# Antibody recognition of TBC1D23

The target is TBC1 domain family member 23 (TBC1D23) from Gallus gallus.

Target sequence: QLPADLRAKVWKIALNVVGKGDSLASWDGCLDLPEQSIIHKDCQELIDRLSVPEDEKSVLLLDIESVITFYCKSRNVKYSSCLGWIHLLRPLVHLRLPRSDLYNCFYAIMNKYIPRDCFLKGRPFHLFRLLLQYHEPELCSFLDTKKMTPDSYALNWLGSLFSYYCSTEVTQAIWDGYLQQA

Starting antibody Fv, numbered sequentially along each chain: VH: EVQLVQSGAEVKKPGESLKISCKGSGYSFTSYWIGWVRQMPGKGLEWMGIIYPGDSDTRYSPSFQGQVTISADKSITTAYLQWSSLKASDTAMYYCARLDWGDYGWFDPWGQGTLVTVSS VL: DIVMTQTPLSSPVTLGQPASISCRSSQSLVHSDGNTYLSWLQQRPGQPPRLLIYKISNRFSGVPDRFSGSGAGTDFTLKISRVEAEDVGVYYCMQATHFPLTFGGGTKVEIK

All structures and outcomes here are computed predictions, untested by experiment.

## Heavy-chain S31->F + R59->Q + W101->E

Heavy-chain S31->F + R59->Q + W101->E is predicted to be severely damaging. In the starting heavy chain, S31 hydrogen-bonds to target N16, and W101 rests against target A25. Heavy-chain R59 hydrogen-bonds to target S26 and the S23 backbone, and lies against target F70.

The candidate cannot be placed reliably on the target, so its new contacts are unknown. Losing those hydrogen bonds is a plausible cause, but no single replacement can be blamed. The starting design remains the running best.

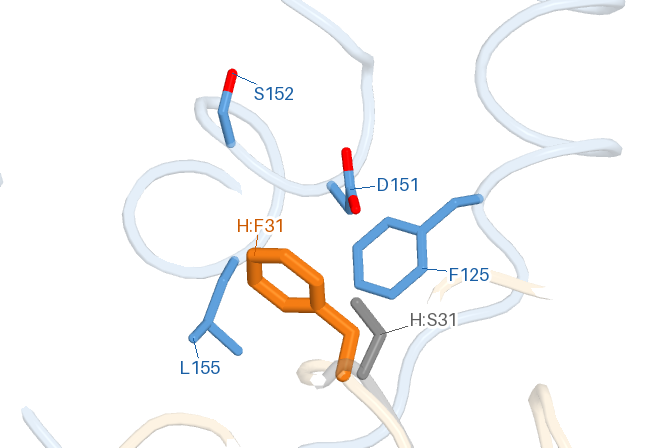
Heavy-chain S31->F with target F125, D151, S152 and L155, the old binder overlaid on the new pose (old side chain gray, new orange, target blue). Dashes in these pictures mark polar contacts in a single prediction; the discussion ignores those that don't recur across predictions.

## Heavy-chain W101->Y + light-chain S32->R + D33->E

Heavy-chain W101->Y with light-chain S32->R + D33->E is predicted to stabilize the complex, and becomes the running best. Where the tryptophan meets target A25, the smaller tyrosine lies against target loop residues K20 and G21.

The light-chain positions, previously without lasting contacts, now approach like charges: R32 touches target R99, and E33 sits near target D22. Heavy-chain R59 also nears target K20. A better fit of the ring may outweigh these repulsions, although its effect is not isolated.

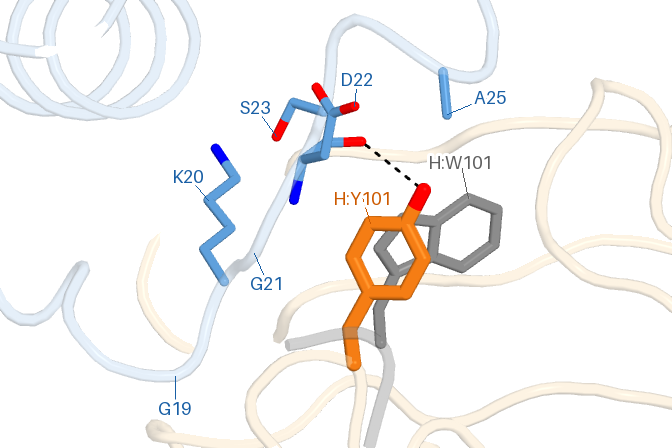
Heavy-chain W101->Y with target G19, K20, G21, D22, S23 and A25.

## Heavy-chain T30->W

Heavy-chain T30->W is predicted to be harmful, so threonine stays. This CDR-H1 position hydrogen-bonds to target N16 through its backbone with either residue. The large ring adds no contact and may be awkward to accommodate, but the contacts alone do not explain the loss.

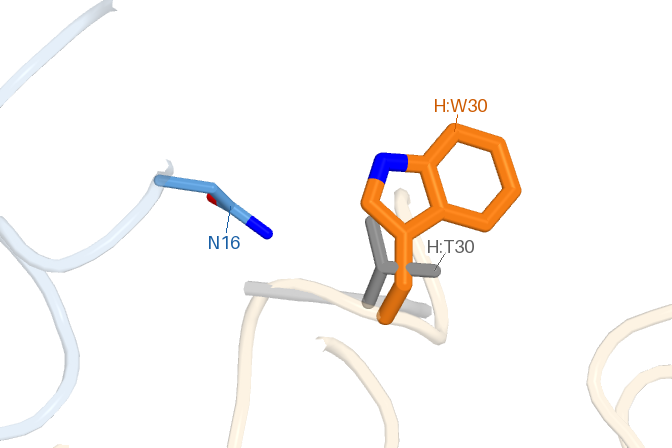
Heavy-chain T30->W with target N16.

## Heavy-chain S56->E + D103->E

The pair heavy-chain S56->E + D103->E is predicted to be tolerated without benefit, and is not kept. In CDR-H2, serine 56 grazes target Y107, and glutamate only brushes target Y107 and N111. Position 103 in CDR-H3 has no persistent partner either way.

Nearby, heavy-chain G102 gains a backbone-to-backbone hydrogen bond with target G19, and heavy-chain R59 is no longer close to target K20. These shifts look favorable but bring no clear gain.

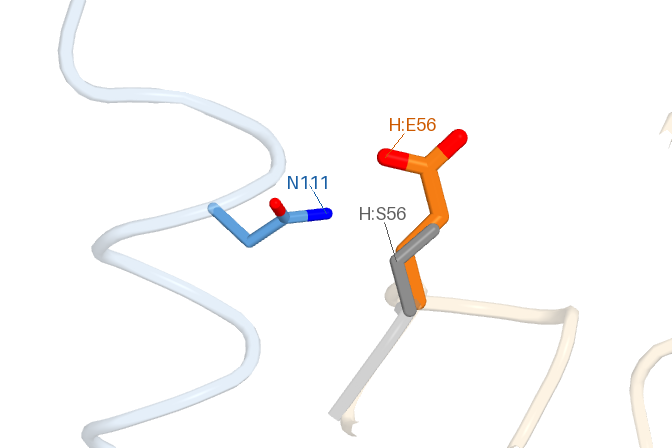
Heavy-chain S56->E with target N111.

## Heavy-chain G35->A

Heavy-chain G35->A is predicted to be harmless but no improvement. Neither residue at this CDR-H1 position engages the target, and the added methyl group appears to be accommodated. The running best retains glycine.

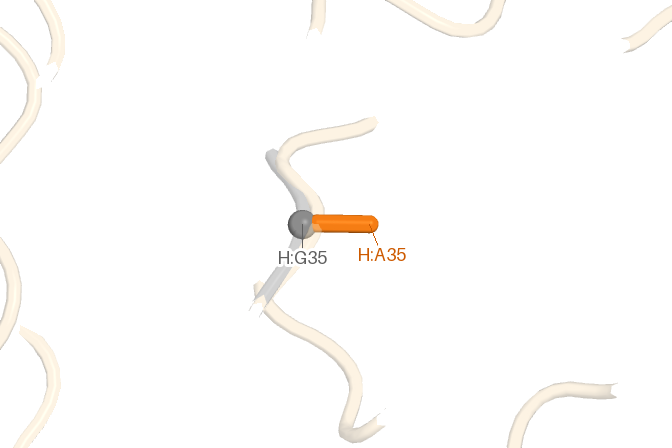
Heavy-chain G35->A, with no target residue near enough to draw.

## Heavy-chain G54->D + S56->E

For heavy-chain G54->D + S56->E, the predicted effect is neutral. Glycine 54 in CDR-H2 only skims target N16, whereas aspartate sits against it and forms a salt bridge with target K112. Heavy-chain position 56 stays at the fringe of target Y107.

An exposed salt bridge may repay little more than the cost of stripping water from its charges. The running best is unchanged.

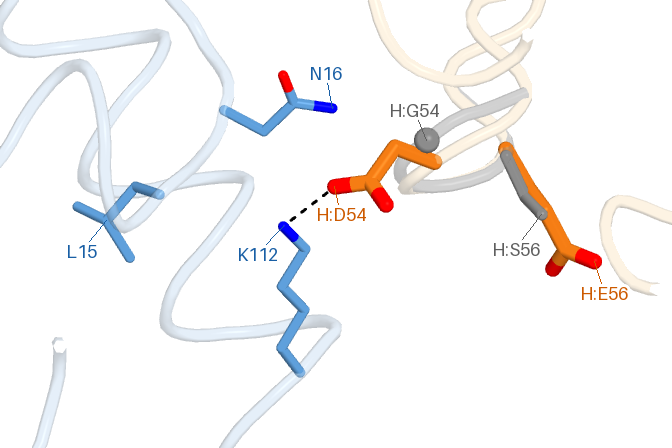
Heavy-chain G54->D + S56->E with target L15, N16 and K112.

## Heavy-chain G54->D + S56->E + D103->E

Together, heavy-chain G54->D + S56->E + D103->E are predicted to be advantageous, and all are carried forward. Replacing glycine's glancing contact, heavy-chain D54 rests against target N16, hydrogen-bonds to it and pairs with target K112. Heavy-chain E56 still only grazes target Y107, and heavy-chain E103 has no lasting partner. The backbone bond between heavy-chain G102 and target G19 reappears, and heavy-chain R59 again avoids target K20.

Comparison with the two neutral pairs suggests that the gain needs both D54 and E103, the latter perhaps acting through the shape of CDR-H3. Whether E56 contributes is unresolved.

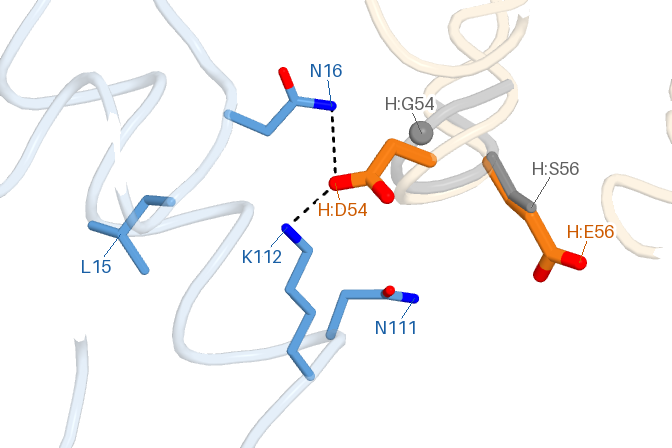
Heavy-chain G54->D + S56->E with target L15, N16, N111 and K112.

## Heavy-chain I50->M + E103->W + light-chain R32->E

Heavy-chain I50->M + E103->W with light-chain R32->E is predicted to leave stability about the same, and is not adopted. Unlike glutamate, the tryptophan spreads across target G21, D22, S23, A25 and S26. Light-chain E32 removes the like-charge pairing with target R99, while heavy-chain position 50 remains out of contact.

Elsewhere, heavy-chain D55 trades target N111 for K112, and heavy-chain Y101 loses target K20. Such losses may offset the newly covered surface.

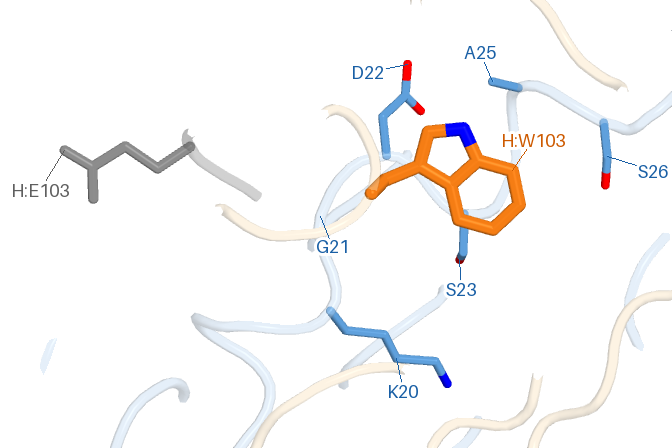
Heavy-chain E103->W with target K20, G21, D22, S23, A25 and S26, the old binder overlaid on the new pose.

## Heavy-chain I50->M + light-chain H31->Y

Heavy-chain I50->M with light-chain H31->Y is predicted to be tolerated, leaving the running best in place. In CDR-L1, tyrosine touches and hydrogen-bonds to target D22 just as histidine does, suggesting that either polar ring can serve. The methionine finds no target partner. Again, heavy-chain D55 shifts from target N111 toward K112, and heavy-chain Y101 leaves target K20.

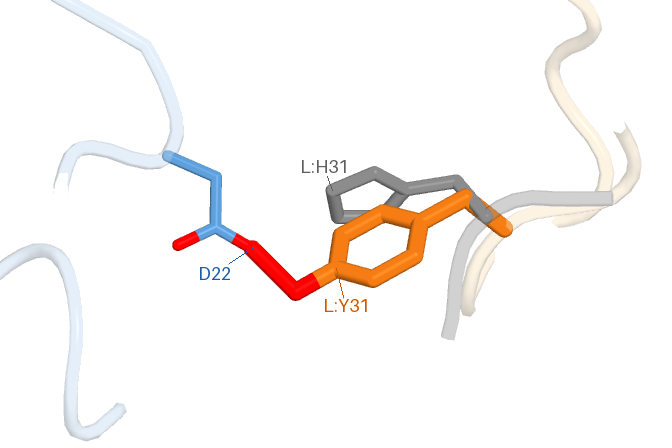
Light-chain H31->Y with target D22.

## Heavy-chain I50->F

On its own, heavy-chain I50->F is predicted to be slightly helpful, and it joins the running best. Neither side chain at this CDR-H2 position holds a target contact, and heavy-chain D55 loses its backbone hydrogen bond to target N111. The contacts therefore do not explain the small gain; firmer packing within the antibody is one possibility.

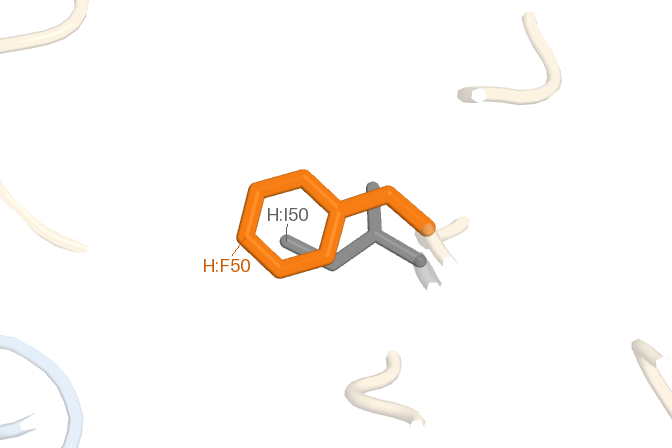
Heavy-chain I50->F, with no target residue near enough to draw.

## Heavy-chain F50->M + T58->E + light-chain R32->E

No appreciable change is predicted for heavy-chain F50->M + T58->E with light-chain R32->E, and none is kept. Heavy-chain position 50 stays out of contact, while E58 just reaches target Y107, which threonine does not. The light-chain charge reversal removes a positive charge near target R99 but creates no salt bridge in return.

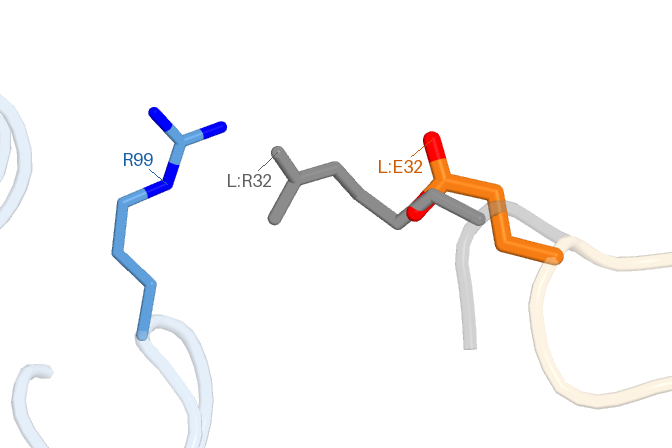
Light-chain R32->E with target R99.

## Heavy-chain F50->M + L99->F + light-chain R32->W

Heavy-chain F50->M + L99->F with light-chain R32->W is predicted to be harmless, but does not displace the running best. The tryptophan exchanges arginine's proximity to target R99 for a hydrogen bond to target D22 and contact with target P98. Neither heavy-chain position engages the target before or after. Heavy-chain R59 again approaches the like charge of target K20, which may counter the new contacts.

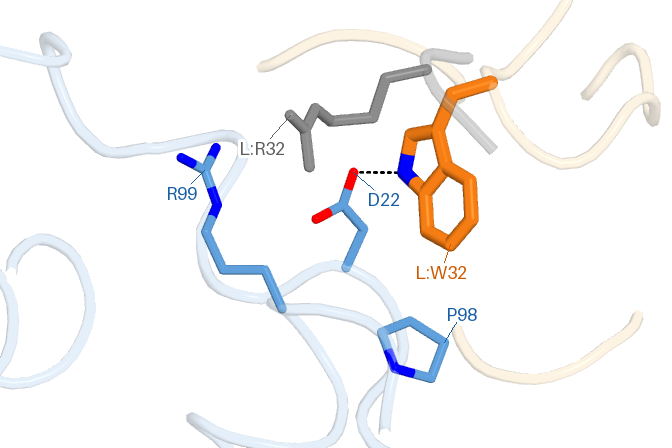
Light-chain R32->W with target D22, P98 and R99.

## Heavy-chain F50->M + L99->H + light-chain R32->E

The candidate with heavy-chain F50->M + L99->H and light-chain R32->E is predicted neither to stabilize nor to destabilize the complex, and is set aside. None of the new side chains holds a target contact, though the like-charge pairing with target R99 disappears.

Indirectly, heavy-chain W33 gains a hydrogen bond to the target G19 backbone, and heavy-chain E56 a salt bridge with target R116. Heavy-chain Y101 loses target K20, and the changes appear to balance.

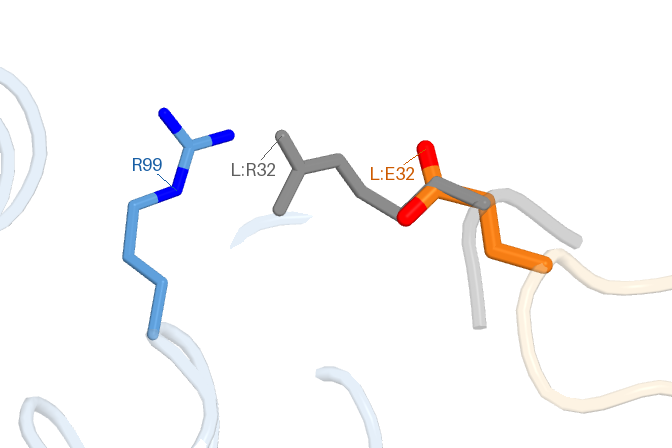
Light-chain R32->E with target R99.

## Heavy-chain F50->M + light-chain R32->E + K55->R

Heavy-chain F50->M with light-chain R32->E + K55->R is predicted to be tolerated without gain, so the running best stands. Light-chain position 32 swaps one like-charge neighbor for another: arginine lies near target R99, glutamate near target D22. Heavy-chain position 50 and light-chain position 55, in CDR-L2, remain without lasting target contacts.

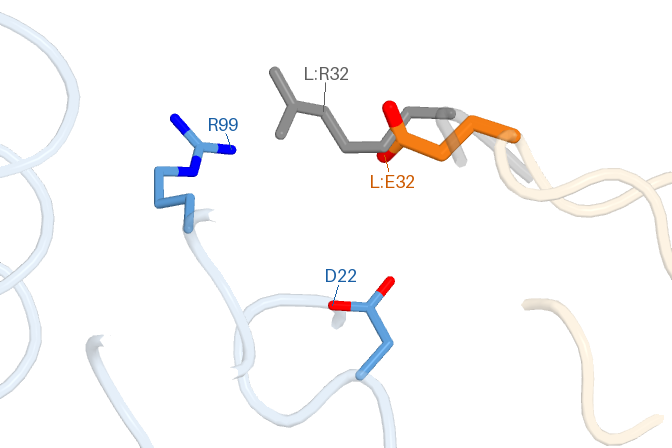
Light-chain R32->E with target D22 and R99.

## What the target asks of a binder

The overall best carries heavy-chain I50->F + G54->D + S56->E + W101->Y + D103->E and light-chain S32->R + D33->E. It is predicted to form a much more favorable complex than the starting design, with moderate confidence in the modelled interface.

Final sequence: VH: EVQLVQSGAEVKKPGESLKISCKGSGYSFTSYWIGWVRQMPGKGLEWMGFIYPDDEDTRYSPSFQGQVTISADKSITTAYLQWSSLKASDTAMYYCARLDYGEYGWFDPWGQGTLVTVSS VL: DIVMTQTPLSSPVTLGQPASISCRSSQSLVHREGNTYLSWLQQRPGQPPRLLIYKISNRFSGVPDRFSGSGAGTDFTLKISRVEAEDVGVYYCMQATHFPLTFGGGTKVEIK

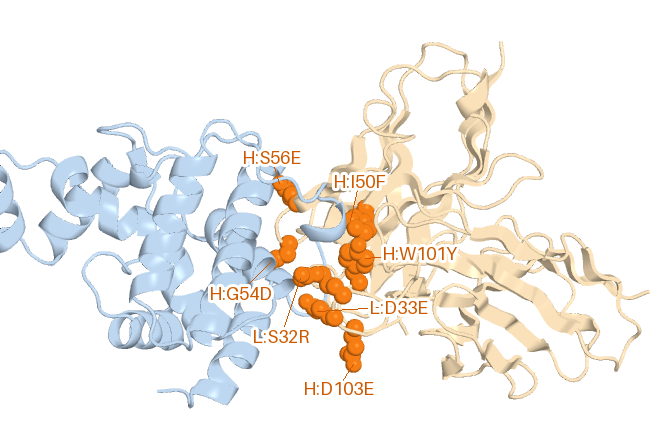
The final complex, with the target pale blue, the binder pale orange and side chains that differ from the start as orange spheres.

The predictions favor a binder that surrounds the target loop from N16 to D22. Target K20 is met by aromatic heavy-chain W33, Y52 and Y101 and acidic heavy-chain D55 and D57. Target N16 hydrogen-bonds with heavy-chain S31, Y52, D54 and the T30 backbone. Aspartate at heavy-chain 54 also reaches target K112, and is favored in company with glutamates at heavy-chain 56 and 103, where the adjacent G102 backbone bonds to target G19.

Around this core, the favored design keeps heavy-chain R59 for hydrogen bonds to target S23 and S26, a polar ring at light-chain 31 for target D22, and light-chain F99 against target A25 and S26. Phenylalanine is slightly preferred to isoleucine at heavy-chain 50.

The predictions disfavor tryptophan at heavy-chain 30 and the combination heavy-chain S31->F + R59->Q + W101->E. In the combinations tried, they offer no reward for extra bulk at heavy-chain 103, or for charge reversal at light-chain 32, which has target charges of both signs nearby.